Substitutions in a minibinder against the chi subunit of DNA polymerase III

The target is the chi subunit of DNA polymerase III, part of the bacterial replication machinery, here from a member of the Gammaproteobacteria. Its site comprises a helical stretch bearing D51, D52, W55 and V56, the following loop from Y57 to C75, and R32 on another helix. All structures here are modeled, so every effect on binding is a prediction rather than a measurement.

Target sequence: MSEFTVTFLSVPINSDLDLVRLICLLTGELTRGKQNVHILTENQDMSTQIDDTMWVYPDHRFIPHSVANHSIPNCLVTISSNCKTIPKTDVLINLTSKILDERNSVASIYEIATREHIQLTAAREKFRAYQQQKIPIHHRHVDDWETSTLIQ

Starting binder sequence: SEETKKEVDELVDEMENLIDKSREVAKKKDKHFFRIVKKLKAALGRYLKLTAGMSDEEKKEEYEIAREDLRIQLAVLRQRLKELQ

Structure prediction before any mutation:
């Protein structure tokens, strides 16, 4: 029985555009491994930014994805801003400022640590929250995030 | 394989045709989605150029992944356009 895991992915990113691109790349890697992915965003504007970009990025991929309330067979990626209705998920990418309270439907979580001050502060607070709950944390730092493998 | 490549080429053609046929509706009803479909058509062109430059073994892997992904992505595109009608 595999244990629930959390990975903090640390990247030298300072802009929202680069963050969205990172999420597309990470999602693309996860879906090549046939894992279903839920991207939990802070708000609808963030969901829209990721949706828009994932249609066309990365250039060599066409990552199938749907937004909340659309059901497409065999689509591995969903995006929503509602933390209370998380579907059964292999990997959740948490783009919110707080750790997820109800994790029963999620096998693993990716947390993103950027160099943007607000995002970095939130990542540190989430790291401490996971430690306090004694949840195992894996930490991965990637400098060249556009061309490097993001998952182990 | 040559069969997988043909399937990918057919899916790209089908997606481009759908984009072309839907441009007027998208432009009038959802300027945001209209920008997405324009960018998508350009992205399909870049994908074809990228894969043309790959080795035969790399192409084989890319076409296997792309066939399934494009099939699903085409279904998503059709759903989005149906909702505009």

The 85-residue binder meets the site with its second and third helices. Each variant is made from the reference, the best design up to that point, and is compared with it.

The L40V variant is predicted to bind worse than the starting design. In the second helix, binder L40 lies against target W55 and F62, whereas the shorter valine reaches only W55. Binder A43 picks up a contact with F62, but binder L70 loses one. Poorer packing around that ring may explain the result, and the reference is unchanged.

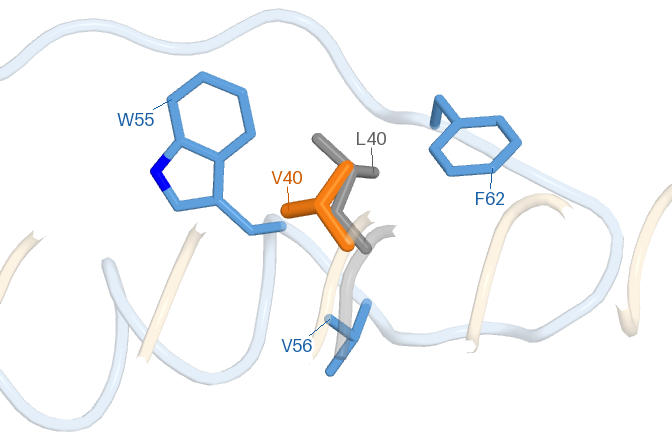
Binder substitution L40V near target W55, V56 and F62, with the old side chain in gray, the new one in orange and target residues in blue. Dashes in these pictures mark polar contacts in a single prediction; the text goes by what most predictions agree on, which may be fewer bonds.

With K39V and L40W together, predicted affinity is lower. Binder V39 rests on target V56, which the lysine only grazed. Tryptophan at binder position 40 keeps the contact with target W55 but loses F62, while binder D69 and Q73 gain contacts on the target loop. Added bulk does not appear to improve the fit, although neither substitution can be blamed alone. Both are dropped.

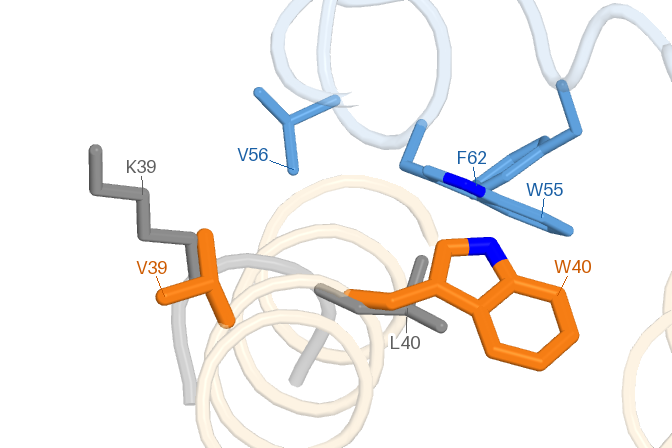
Binder substitutions L40W and K39V beside target W55, V56 and F62.

Combining A43V with E62K makes predicted binding much weaker. The pose shifts, and binder residue 43 moves from target V56 to W55. In the third helix, the charge reversal removes the salt bridge from binder E62 to target R32. Binder K39 and R46 find new interactions, but binder I36, L44 and L50 lose their packing on target D52, F62 and H60, respectively. The branched valine, the lost charge pair or both could be responsible, and the reference stands.

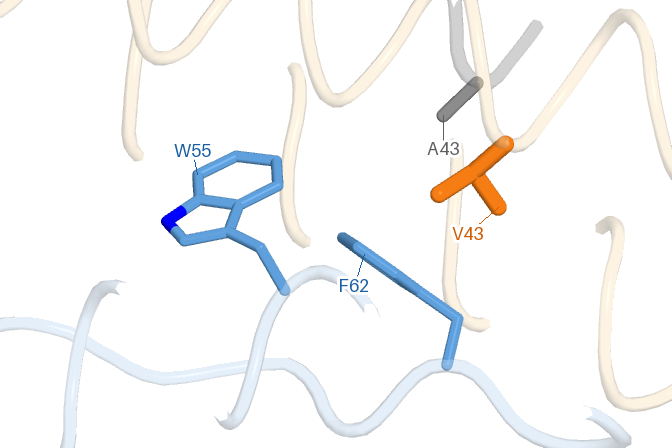
Binder substitution A43V with target W55 and F62, the old binder superimposed on the new pose.

The predicted effect of E68T with Q73L is negative. Binder E68 has only a marginal contact with target N74, and threonine has no stable one. Leucine at binder position 73 adds target F62 and P64 to the glutamine's contact with W55, while binder L70 loses F62. These contacts do not readily explain the decline, and the pair is not kept.

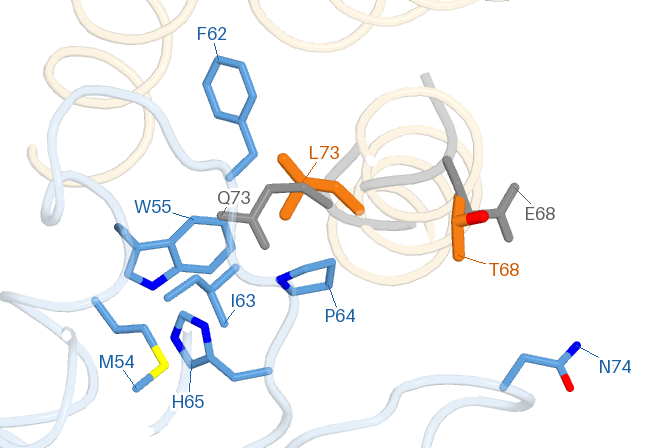
Binder substitutions Q73L and E68T with target W55, F62, P64, N74 and neighboring residues.

For A43K alone, predicted affinity is higher. The alanine touches only target V56. Lysine extends along V56, D59 and F62 and forms hydrogen bonds to the backbone of target P58 and R61. Binder A66, D69 and Q73 also settle against F62, although binder I36 loses target D52 and binder L40 loses W55. Lysine probably suits this spot because its hydrocarbon stem can cover nonpolar surface while its amino group reaches the loop's carbonyl oxygens. This variant becomes the reference.

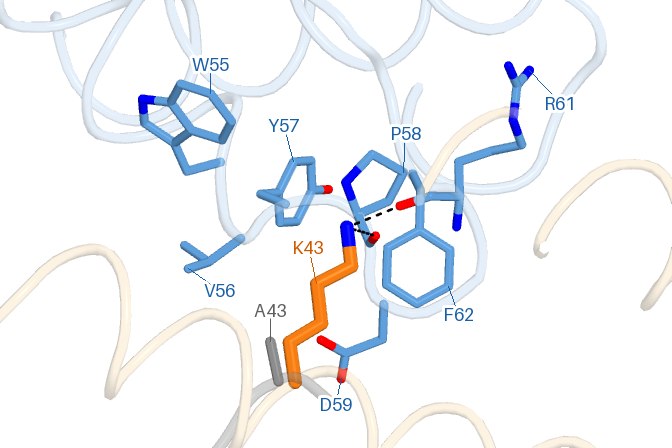
Binder substitution A43K beside target V56, P58, D59, R61 and F62.

A variant carrying L40P and E61R is predicted to bind better. Proline gives up the leucine's contact with target F62, and the new binder R61 sits near the like-charged target R32, where the glutamate had no lasting contact. Binder K43 gains a hydrogen bond to the backbone of target V56, while binder H32 loses its bond to target D52. The K43 bond may help, but the substituted residues' own contacts do not account for the gain, particularly as proline usually strains a helix. Both substitutions are carried forward.

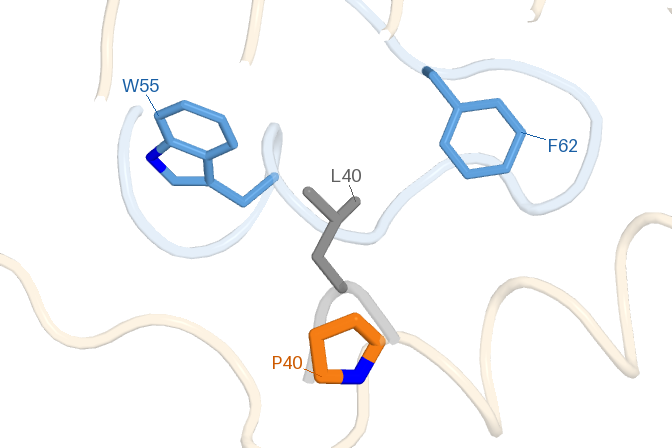
Binder substitution L40P near target W55 and F62.

Introducing E16F and P40K leaves predicted binding about the same. Binder position 16, in the first helix, has no regular contact with the target as either residue. Unlike proline, binder K40 lies on target W55 and forms a hydrogen bond to its backbone. Binder L44 and I65 gain contacts with target F62 and R61, respectively, while binder Q73 loses target P64 and binder R80 loses its packing on W55. Gains and losses may cancel, and the reference keeps E16 and P40.

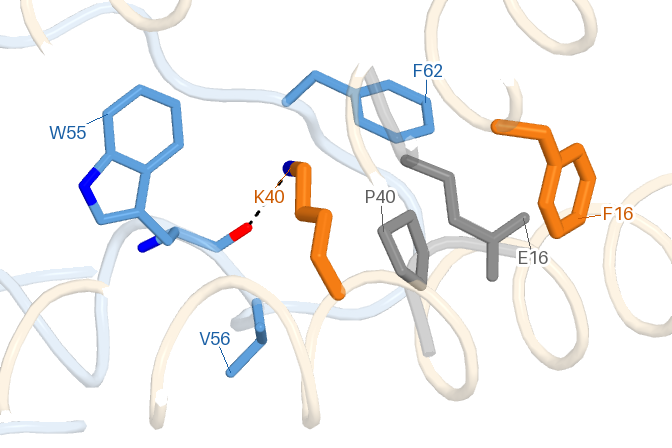
Binder substitutions P40K and E16F, with target W55, V56 and F62.

The I36L substitution is neutral in its predicted effect. Isoleucine at this second-helix position touches target W55, whereas leucine touches D52. The two side chains are alike in size and hydrophobicity and seem to trade one contact for a comparable one. I36 is retained.

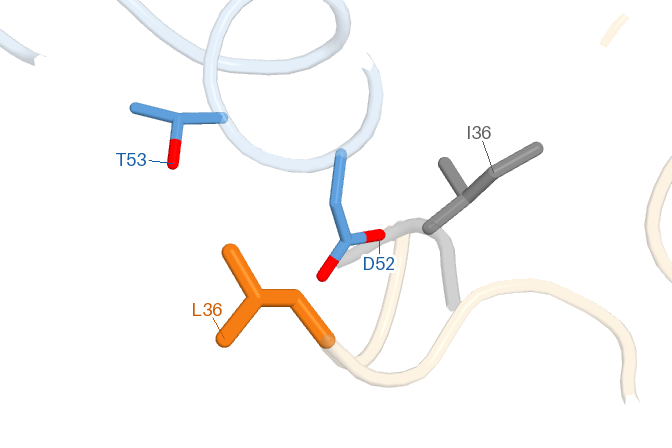
Binder substitution I36L near target D52 and T53, the old binder superimposed on the new pose.

Predicted affinity is also little changed by R35K with V76L. The lysine loses the salt bridge that binder R35 makes with target D52, although binder H32 regains its hydrogen bond there. Leucine at binder position 76 keeps target I72 and exchanges W55 for P64, H65 and C75. Binder F33 and I36 gain packing while binder Q73 and R80 lose some. The contacts appear to be redistributed without net benefit, so neither substitution is adopted.

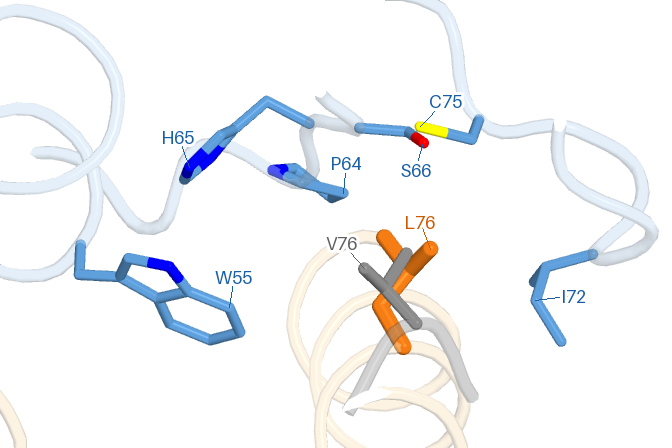
Binder substitution V76L among target W55, P64, H65, I72 and C75.

When F33M is paired with P40K, predicted binding is stronger. Neither residue at binder position 33 contacts the target consistently. Binder K40 again lies on target W55 and bonds to its backbone. Binder H32, L44 and I65 gain contacts with target T48, F62 and R61, respectively, and binder R80 loses its packing on W55. Because P40K gives no net gain alongside E16F, the partner substitution seems to matter: methionine may help the second helix seat itself, or F16 may have offset a benefit of the lysine. The new reference includes both M33 and K40.

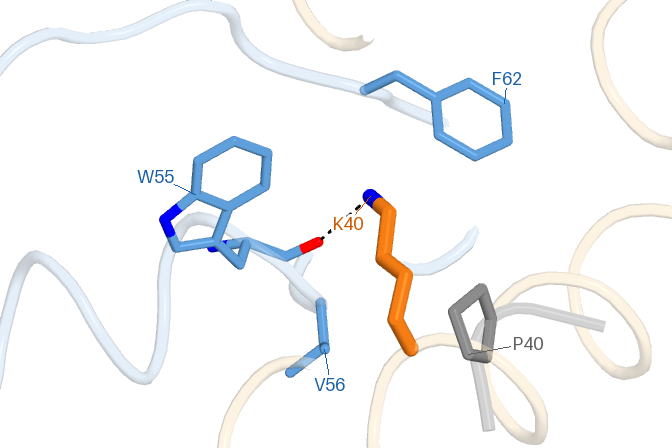
Binder substitution P40K beside target W55, V56 and F62.

The pair E62P and Q73H is predicted to bind far worse. Proline removes the salt bridge from binder E62 to target R32 and may distort the third helix. Histidine at binder position 73 keeps the glutamine's hydrogen bond to the backbone of target I63 and adds one to H65, but loses F62. Binder H32, R35 and L44 also lose interactions. Both variants that replace E62 fare very poorly, which suggests that its charge pair matters, though each carries another substitution. The reference is unchanged.

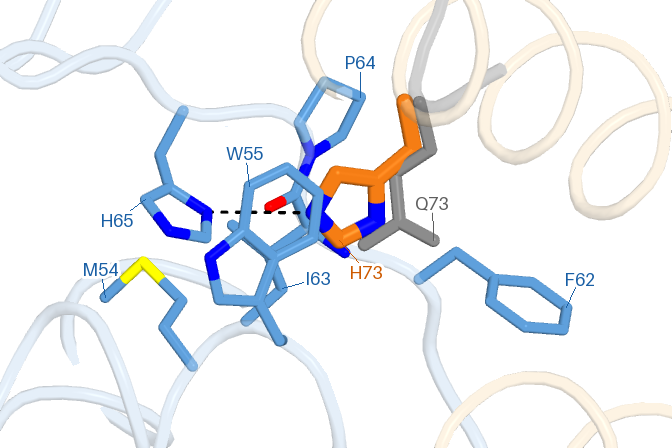
Binder substitution Q73H with target W55, F62, I63, P64 and H65.

On its own, D69L has a negative predicted effect. Leucine preserves the contacts of binder D69 with target F62 and P64 but cannot form its salt bridge with target R61. Binder H32, R35 and L44 lose interactions too. Nonpolar packing is apparently no replacement for a carboxylate next to this arginine, and D69 stays.

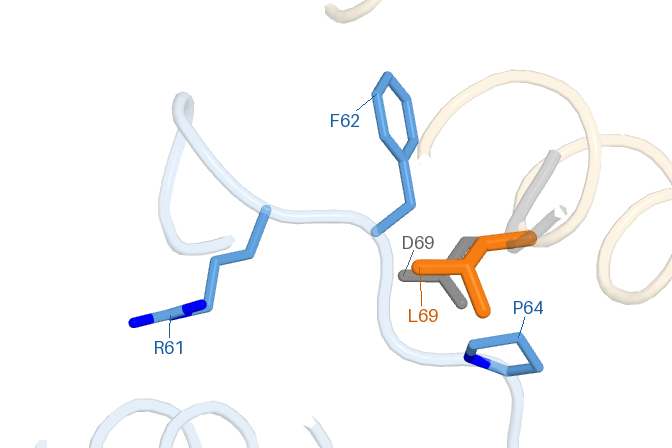
Binder substitution D69L beside target R61, F62 and P64.

With E68R and D69E, predicted binding is essentially unchanged. Binder position 68 stays clear of the target. Binder E69 maintains the salt bridge to target R61 and the packing on F62 and P64, and adds a hydrogen bond to the F62 backbone, while binder Q73 loses packing on target I63 and P64. Together with D69L, this suggests that the negative charge matters more than side-chain length. The pair is not carried forward.

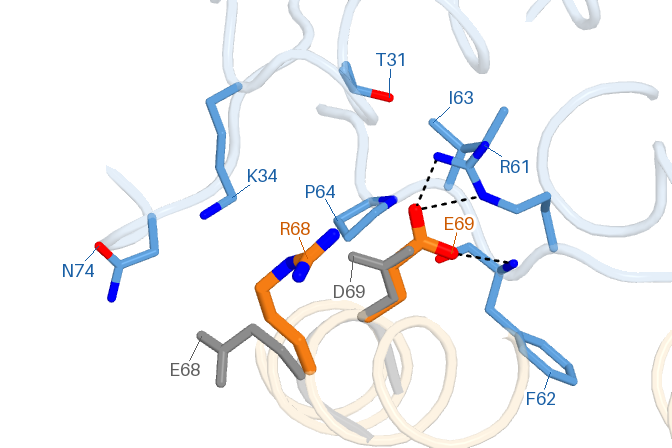
Binder substitutions D69E and E68R with target R61, F62, P64, N74 and nearby residues.

Predicted affinity is far lower for Y47R with V76K. In the reference, binder Y47 lies against target H60 and F62, and binder V76 against target W55 and I72. The variant cannot be placed reliably on the target, so its contacts are unknown. Putting positive charges into these largely nonpolar contacts is a plausible cause, but the individual effects cannot be separated. Both substitutions are discarded.

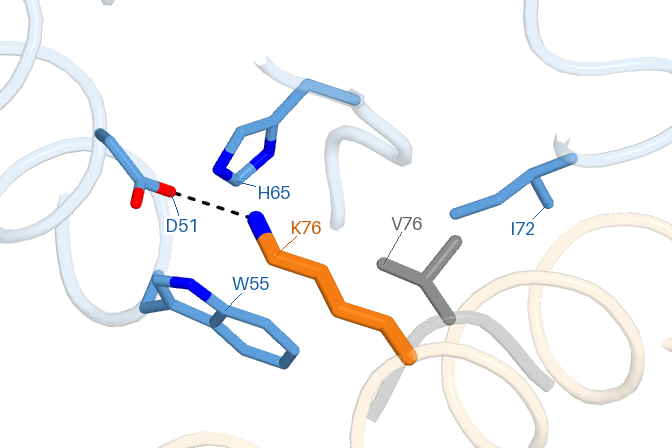
Binder substitution V76K with target D51, W55, H65 and I72.

Tested alone, R35K makes no appreciable difference to predicted affinity. The salt bridge from binder R35 to target D52 gives way to a glancing contact. As in the pairing with V76L, this bridge seems dispensable, at least while the residue remains positive. The reference keeps arginine.

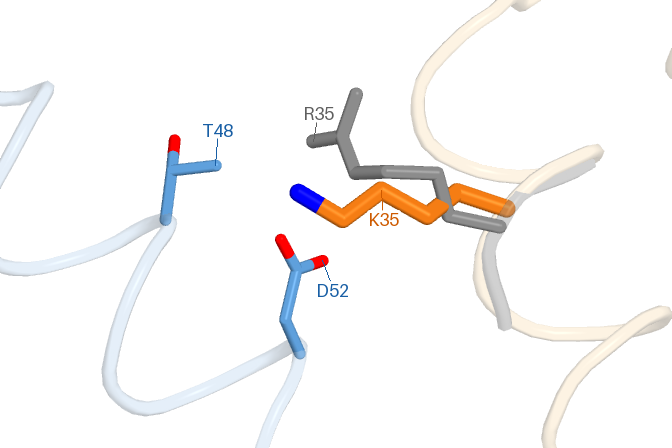
Binder substitution R35K near target T48 and D52.

Together, R35P and I72M give weaker predicted binding. Methionine at binder position 72 touches target P64, N74 and C75, just as isoleucine does. Proline removes the bridge to target D52, and binder H32, K40 and L44 lose their packing on target T48, W55 and F62, respectively. Since lysine is tolerated at position 35, disturbance of the second helix is a likelier cause than the missing bridge, although methionine may contribute. Neither is kept.

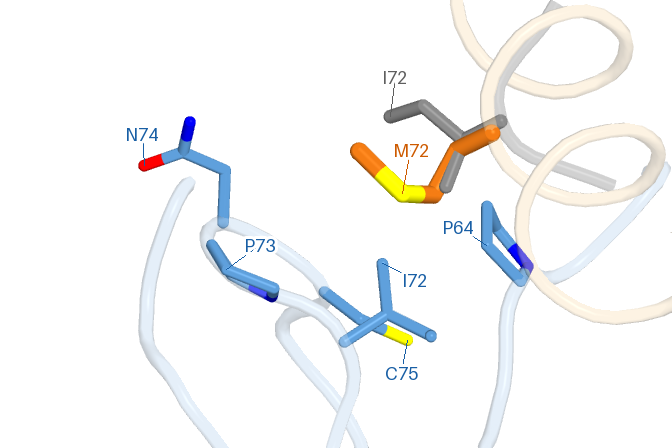
Binder substitution I72M beside target P64, I72, P73, N74 and C75.

The L44F variant is predicted to bind worse. Binder L44 sits against target F62, but phenylalanine only brushes it, and binder K40 loses its packing on target W55. The larger, rigid ring probably fits this space poorly, and leucine is retained.

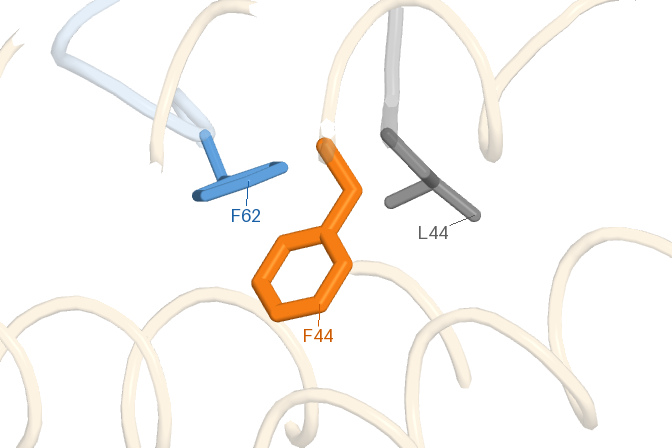
Binder substitution L44F next to target F62.

The best design overall is the reference established by F33M with P40K. It differs from the start by F33M, L40K, A43K and E61R, has a confidently modeled interface and is predicted to bind far better.

Final binder sequence: SEETKKEVDELVDEMENLIDKSREVAKKKDKHMFRIVKKKKAKLGRYLKLTAGMSDEEKKREYEIAREDLRIQLAVLRQRLKELQ

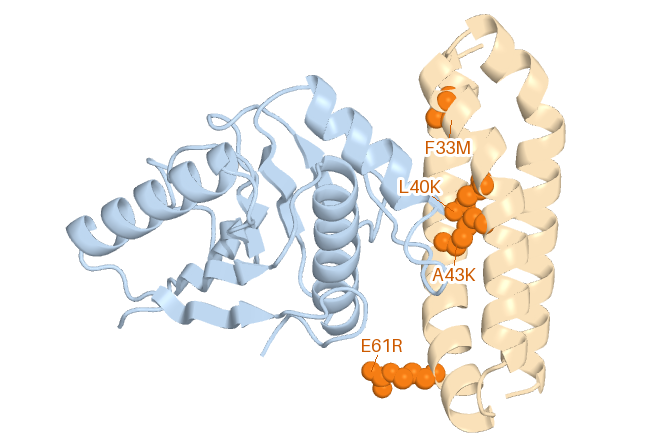
The whole final complex, with the target in pale blue, the binder in pale orange and the side chains that differ from the start as orange spheres.

For this target, the predictions favor a binder that covers target W55 and F62 while forming hydrogen bonds to the surrounding backbone. The clearest single gain is lysine at binder position 43, which reaches the backbone of target V56, P58 and R61. Binder K40 and Q73 bond to the backbone of target W55 and I63, although their individual contributions are not isolated, nor are those of binder M33 and R61. Packing comes from binder Y47 and aliphatic residues at 36, 44, 70, 72, 76 and 77, with leucine preferred over phenylalanine at 44. The predictions also favor an acidic residue at binder position 69 facing target R61 and, less certainly, at 62 facing target R32. Conservative changes at binder positions 35 and 36 are tolerated, as is leucine at 76 alongside R35K. They argue against removing those acidic groups, placing positive charges at binder positions 47 and 76 together, or assuming that a bulkier hydrophobic residue fits better. Proline depends on context, appearing in an improved variant at binder position 40 but in poorer ones at 35 and 62.